# Mutating a nanobody against a freshwater metagenome protein

The target was an unannotated protein from a freshwater metagenome, or possibly one domain of it: MATVRLRRGAQEDVAKADGSQLSAIANGLKKLQVSPDLRGEALGDNLAGYRKLVLGCRKLRIVYKYDPLEDLVIVIAIGRRRDEEVYKLALSRISDDSADSLGDI

The starting binder was a 119-residue nanobody: EVQLQESGGGLVQAGGSLRLSCAASGRTSSILVMGWFRQAPGKEREFVAEINLRIGLTYYADSVKGRFTISRDNAKNTVYLQMNSLKPEDTAVYYCAAVLISDLSIAYWGQGTQVTVSS

Structure prediction before any mutation:
Amino acid sequence: MATVRLRRGAQEDVAKADGSQLSAIANGLKKLQVSPDLRGEALGDNLAGYRKLVLGCRKLRIVYKYDPLEDLVIVIAIGRRRDEEVYKLALSRISDDSADSLGDI
Amino acid sequence: EVQLQESGGGLVQAGGSLRLSCAASGRTSSILVMGWFRQAPGKEREFVAEINLRIGLTYYADSVKGRFTISRDNAKNTVYLQMNSLKPEDTAVYYCAAVLISDLSIAYWGQGTQVTVSS
């Protein structure tokens, strides 16, 4: 199974989520542990190389990249499709290689 | 404020197992991520494992992947580190750490518990 890791921005997105959103997010992240390169849909343009997973509520998306060499899913944004919010968040974050969690403390 | 207390360290032979516990107290509902670090004598403190308490997502350092398992008991505000197939290089002081929802840049630390793996 692939490792799924949240970048700091995605951790913040989880911190803001409500209870129904958290359930959908958790289920989506579990799905990304299996064949993450076959899940969701590839993104183009400025997000080329990234994918999106539509969550069961259809209002939320997970934007992620799969590194097959490390068998690693890197999640950069979790948010609403409305007004392209999640894609704007993802785009603002794609150059940030900073720490994803406790490892940067 | 959050306080963390580790337990479960000790002396074990190589190939053995140990389970560490970290009990959180205080404003525990504010905790987003809990995890474990370790520090061997003369070395920098290194990341071991973490769990996101809101979504259950886990992450491991490569050196422990497949041997260590982090888990949680939210009712007890406790996380566990199950350490299997222990090696002498796992010898270290193990620290519990937590990061709160309010500020992901600030970590709270336990006092540490010694794990010694003999050959």

The site included a target strand from Thr3 to Leu6, helical residues such as Gln11, Val14, Ala15, Leu22 and Ala26, and the C-terminal stretch from Asp100 to Ile105. The nanobody met it with its three binding loops (CDR1 to CDR3) and part of its framework. Residue numbers run sequentially along each chain and follow no antibody scheme.

None of these binders was made or tested; all structures and outcomes were computed. Each round mutated the best design so far, called the reference, which was initially the starting nanobody.

Round 1. Binder Tyr59 to Trp changed a CDR2 residue that lay against target Thr3 and Arg5 and hydrogen-bonded to the latter. Predicted binding was far worse than that of the reference. The variant could not be placed reliably on the target; the larger ring may have fitted poorly beside the strand.

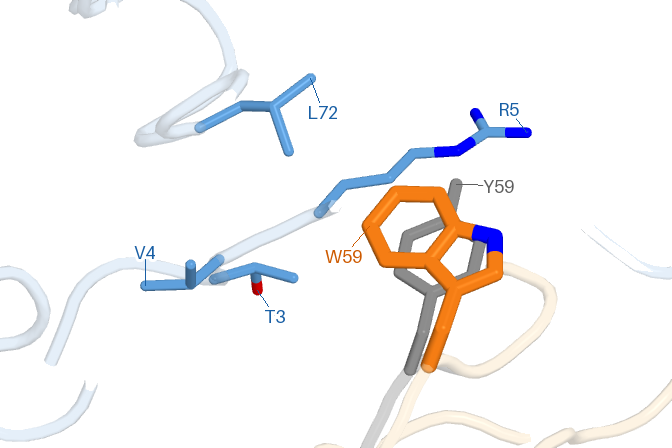
Binder Tyr59 to Trp, with the old side chain in gray, the new one in orange, and target residues including Thr3 and Arg5 in blue. Throughout, dashed lines are the polar contacts of just the one model drawn; the description keeps to bonds found in a majority of the models.

Round 2. Binder Arg54 to Ile replaced a CDR2 residue that hydrogen-bonded to the target backbone at Val14, Ala15 and Ala17 and touched Val14, Ala15 and Leu22. The mutation was predicted to be strongly affinity-lowering. No dependable complex emerged, so the cost of losing those bonds could not be separated from that of adding a branched side chain.

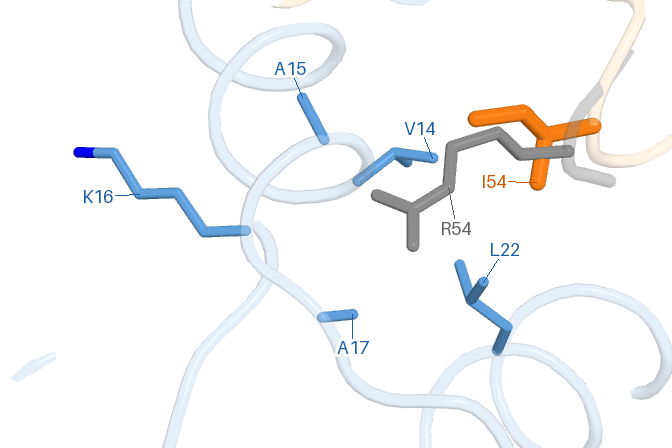
Binder Arg54 to Ile beside target Val14, Ala15, Ala17 and Leu22.

Round 3. Binder Arg54 to Asn put a shorter, neutral polar group in place of the same backbone-binding arginine. In the prediction, this variant badly underperformed the reference. Its placement was uncertain, but polarity alone seemed insufficient at this position.

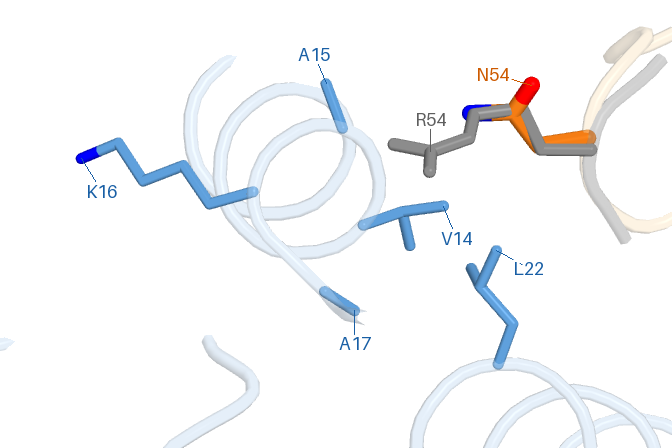
Binder Arg54 to Asn near target Val14 through Ala17 and Leu22.

Round 4. Binder Leu57 to Thr altered a CDR2 residue resting on target Val4 and Leu6. The modelled complex was much weaker. No new contacts could be trusted, though the shorter, more polar threonine probably covered this hydrophobic patch poorly.

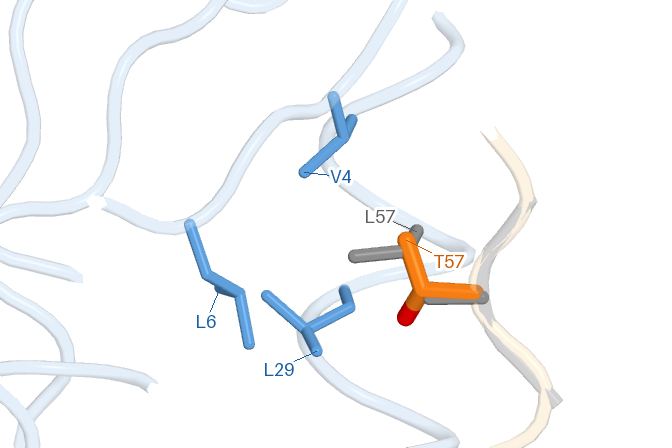
Binder Leu57 to Thr, overlaid on the reference pose, with target Val4, Leu6 and Leu29.

Round 5. Binder Val99 to Thr and Ala107 to Asp changed CDR3 residues that touched target Leu102 and Ile105, respectively. The pair was predicted to strongly disfavor complex formation. The binding geometry was unresolved. Both mutations brought polar groups toward hydrophobic partners, and either could have been responsible.

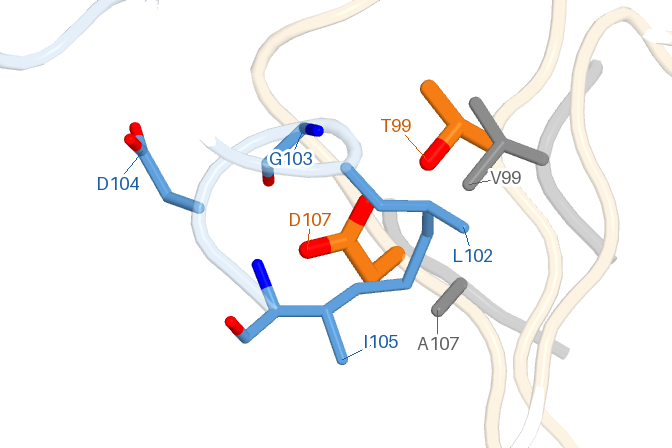
Binder Val99 to Thr and Ala107 to Asp beside target Leu102 through Ile105.

Round 6. Binder Tyr59 to Arg removed the ring lying on target Thr3 and Arg5. Computed binding was worse than that of the reference. The variant had no reliable placement; losing the flat ring and adding a positive charge near Arg5 were both plausible costs.

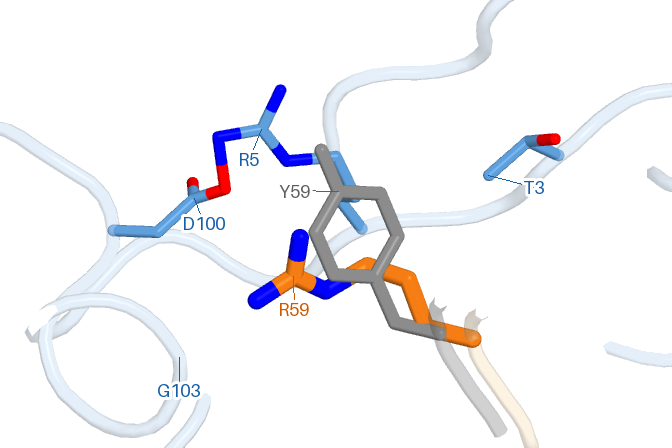
Binder Tyr59 to Arg with target Thr3, Arg5, Asp100 and Gly103.

Round 7. Binder Tyr59 to Glu put a negative charge at the same contact with target Thr3 and Arg5. The prediction classed it as strongly affinity-lowering. Although glutamate can pair with arginine, no convincing complex formed in the model. Taken together, the three substitutions suggested that tyrosine's size and shape mattered more than charge.

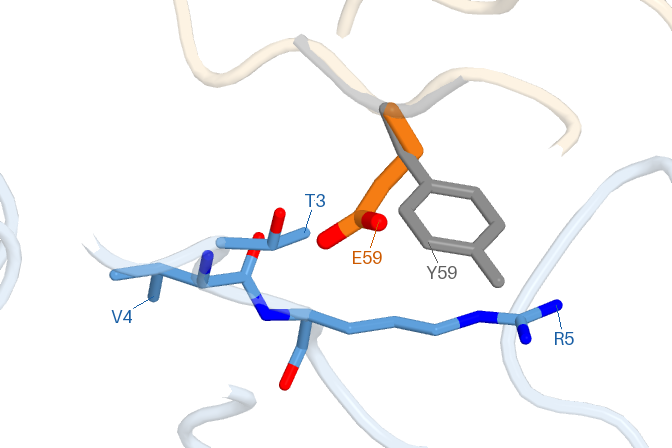
Binder Tyr59 to Glu, overlaid on the reference pose, with target Thr3, Val4 and Arg5.

Round 8. Binder Arg54 to Tyr exchanged the arginine that reached target Val14, Ala15, Ala17 and Leu22 for an aromatic residue. The variant's expected binding fell far short of the reference. Its contacts were uncertain, but a rigid ring may have been hard to accommodate at the end of the target helix.

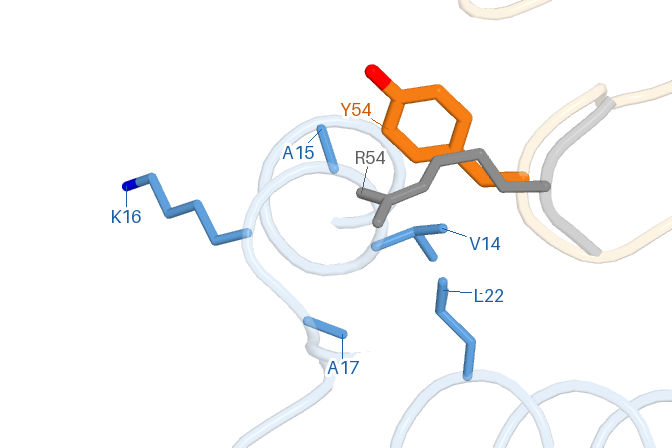
Binder Arg54 to Tyr near target Val14, Ala15, Ala17 and Leu22.

Round 9. Binder Thr58 to Gly in CDR2 and Ile101 to Val in CDR3 changed residues that only grazed target Val4 and Ala15, respectively. With both introduced, the predicted complex was weaker. The new residues grazed the same partners. Elsewhere, binder Leu32 replaced Leu104 against target Gln11, binder Ala107 lost target Ile105, and binder Asp62 left the like charge of target Glu70. These mixed shifts did not clearly explain the result.

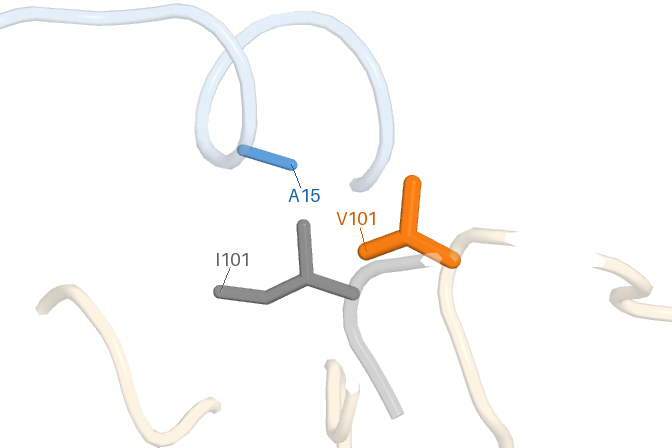
Binder Ile101 to Val beside target Ala15.

Round 10. Binder Ile55 to Thr changed a CDR2 residue nestled against target Val14 and Ala26. It was expected to disfavor complex formation greatly. No trustworthy arrangement was found. Threonine kept the branching but was smaller and carried a hydroxyl, probably a poor match for this nonpolar surface.

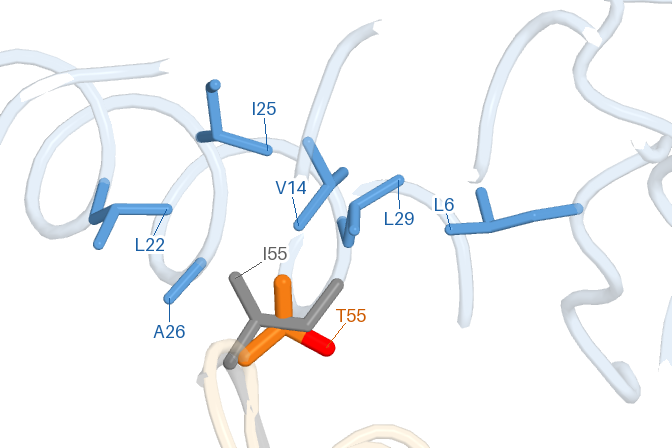
Binder Ile55 to Thr, overlaid on the reference pose, with target Val14, Leu22, Ile25 and Ala26.

Round 11. Binder Ala97 to Gln enlarged a CDR3 residue that just brushed target Leu102. Predicted binding was far worse than that of the reference, which was still the starting nanobody. The variant's position on the target was unclear; there may have been no room for a long polar side chain.

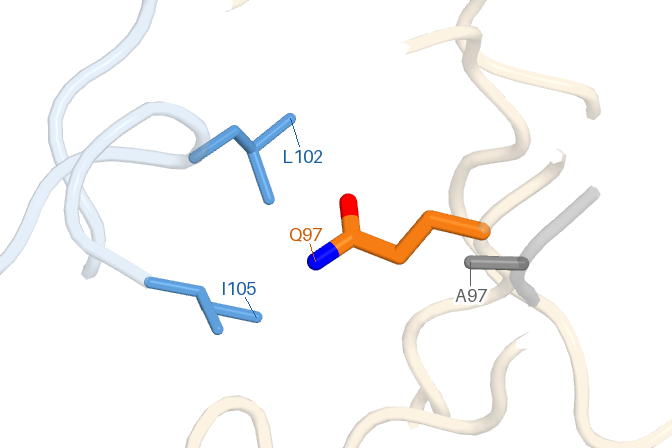
Binder Ala97 to Gln near target Leu102 and Ile105.

Round 12. Binder Asn52 to Ile replaced a CDR2 residue that hydrogen-bonded to target Gln11. The mutation was predicted to be affinity-enhancing, and the variant became the reference. Ile52 lay against target Leu6, suggesting that hydrophobic contact was worth more here than the hydrogen bond. Binder Leu32 also replaced Leu104 against target Gln11, and binder Asp62 moved away from target Glu70, but both shifts had accompanied a setback in round 9.

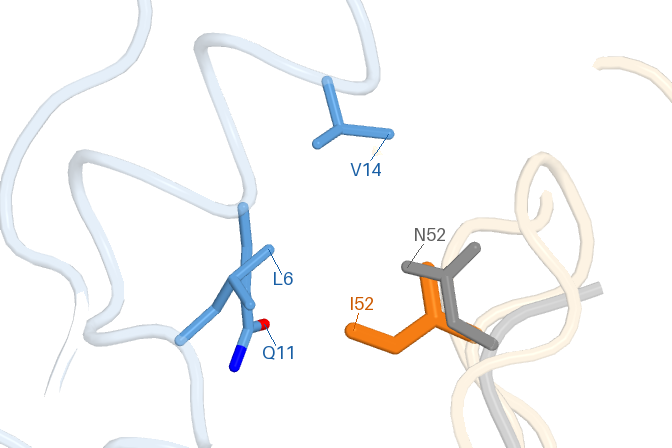
Binder Asn52 to Ile with target Leu6, Gln11 and Val14.

Round 13. Binder Leu32 to Phe changed a CDR1 residue that now touched target Gln11 and Ala15. The variant outperformed the reference in predicted binding and was carried forward. Phe32 kept both partners and added Val14, so the broader ring probably covered the helix more fully. Nearby, binder Ile55 settled against target Ala26 and binder Leu104 regained Gln11, while binder Arg54 lost its packing against Val14.

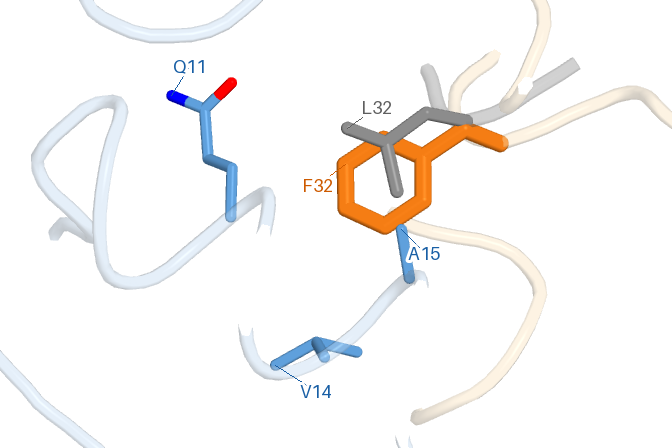
Binder Leu32 to Phe beside target Gln11, Val14 and Ala15.

Round 14. Binder Val33 to Lys in CDR1 and Ala107 to Pro in CDR3 changed residues touching target Leu102 and Ile105, respectively. The modelled complex was tighter, and both mutations were kept. Lys33 retained Leu102 and hydrogen-bonded to target Gln11, while Pro107 stayed on Ile105. Binder Glu50 lost its hydrogen bond to target Ser101, and binder Ile52 lost contact with target Leu6. The gain could have come from lysine's new bond, proline's stiffening of the loop, or both.

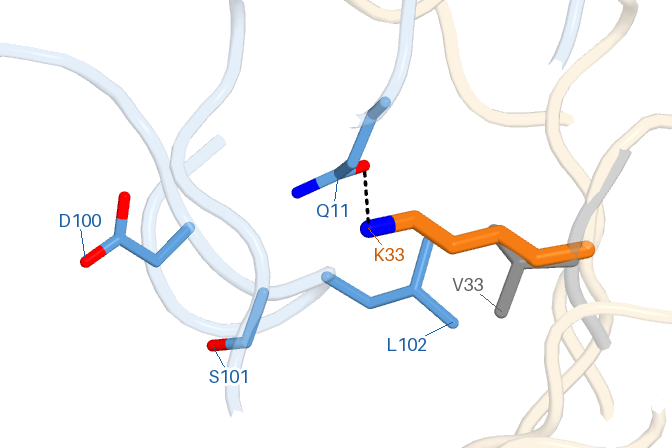
Binder Val33 to Lys with target Gln11, Asp100, Ser101 and Leu102.

Round 15. Binder Leu57 to Phe and Leu104 to Pro replaced the CDR2 leucine on target Val4 and Leu6 and the CDR3 leucine on target Arg8 and Gln11. The pair was predicted to disfavor complex formation and was dropped. Phe57 kept Val4 but traded Leu6 for target Leu29, Lys30 and Gln33, while Pro104 kept only Arg8. Binder Glu50 gained a salt bridge to target Arg5, and binder Arg54 gained packing against Val14 and Ala15. However, binder Lys33 lost its bond to Gln11 and binder Ile55 left Ala26. The lost contacts may have mattered more than the new ones, though neither mutation could be singled out.

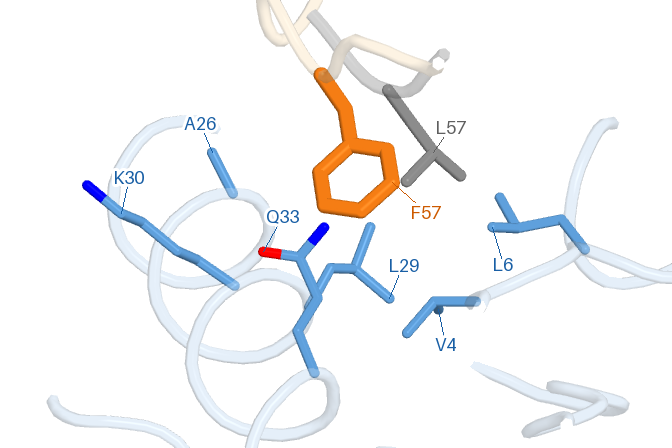
Binder Leu57 to Phe with target Val4, Leu6, Leu29, Lys30 and Gln33.

Round 16. Binder Arg54 to Ala came with Ile101 to Thr. The arginine touched target Leu22 and bonded to the backbone of Val14, Ala15 and Ala17, while the isoleucine grazed Ala15. Computed binding was better than that of the reference, and both mutations were adopted. Ala54 kept Leu22 without the hydrogen bonds, and Thr101 sat more closely against Ala15. Those bonds were therefore dispensable in this setting. Alanine may have fitted where Ile, Asn and Tyr had not, but Thr101 or the mutations kept since those rounds could also have compensated.

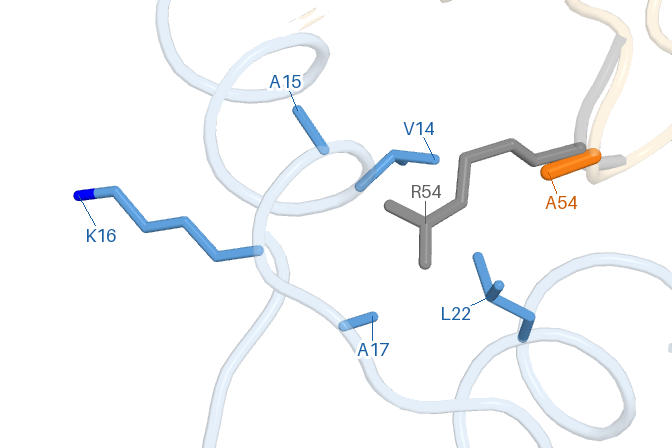
Binder Arg54 to Ala near target Val14, Ala15, Ala17 and Leu22.

Round 17. Binder Ile55 to Gly removed the side chain on target Val14 and Ala26, and binder Leu104 to Gln changed one now lying along target Arg8, Gln11 and Glu12. The pair was predicted to be strongly affinity-lowering and was not kept. No reliable structure resulted. Lost hydrophobic contact at position 55 would agree with round 10, although the glutamine might also have contributed.

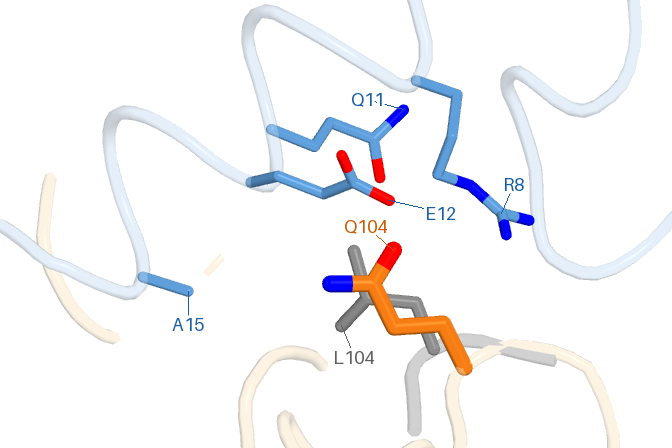
Binder Leu104 to Gln, overlaid on the reference pose, with target Arg8, Gln11, Glu12 and Ala15.

Round 18. Binder Leu57 to Arg put a charge in place of the leucine on target Val4 and Leu6. The variant's predicted binding greatly underperformed the reference. It could not be positioned with confidence, but burying a charge in this hydrophobic patch was probably costly.

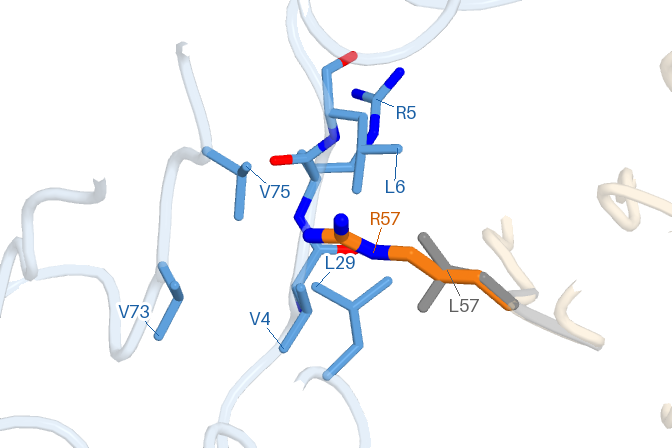
Binder Leu57 to Arg, overlaid on the reference pose, with target Val4, Arg5, Leu6 and Leu29.

The best design was the one from round 16, with a confidently modelled interface and far better predicted binding than the start. It carried Leu32 to Phe, Val33 to Lys, Asn52 to Ile, Arg54 to Ala, Ile101 to Thr and Ala107 to Pro.

Its sequence was: EVQLQESGGGLVQAGGSLRLSCAASGRTSSIFKMGWFRQAPGKEREFVAEIILAIGLTYYADSVKGRFTISRDNAKNTVYLQMNSLKPEDTAVYYCAAVLTSDLSIPYWGQGTQVTVSS

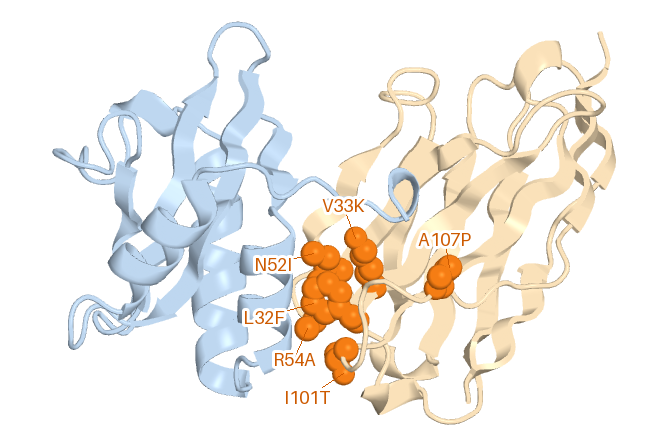
The whole final complex, with the target in pale blue, the binder in pale orange, and side chains that differ from the start as orange spheres.

Overall, the predictions favored a largely hydrophobic binding surface with a few well-placed hydrogen bonds. Along the target strand, they favored binder Leu57 against Val4 and Leu6, and binder Tyr59 against Thr3 and Arg5. On the helices, they favored an aromatic residue at binder position 32 over Gln11, Val14 and Ala15, and aliphatic residues at binder positions 52 and 55, with Leu104 retained. Binder Ala54 and Thr101 were favored as a pair.

At the target's C-terminus, Leu102 was surrounded by binder Phe37, Phe47, Val99 and Lys33, and Ile105 met binder Pro107. Lys33, favored together with that proline, also hydrogen-bonded to target Gln11 and the backbone of Asp100. The two framework phenylalanines were never varied, nor were binder Glu50 and Lys65, which bonded to the target's Leu102 backbone and Thr3, respectively.

The predictions argued against polar or charged replacements at binder positions 55 and 57, Trp or a charge at 59, Gln at 97, and Thr99 combined with Asp107. They also disfavored Ile, Asn and Tyr at position 54, at least in the starting nanobody.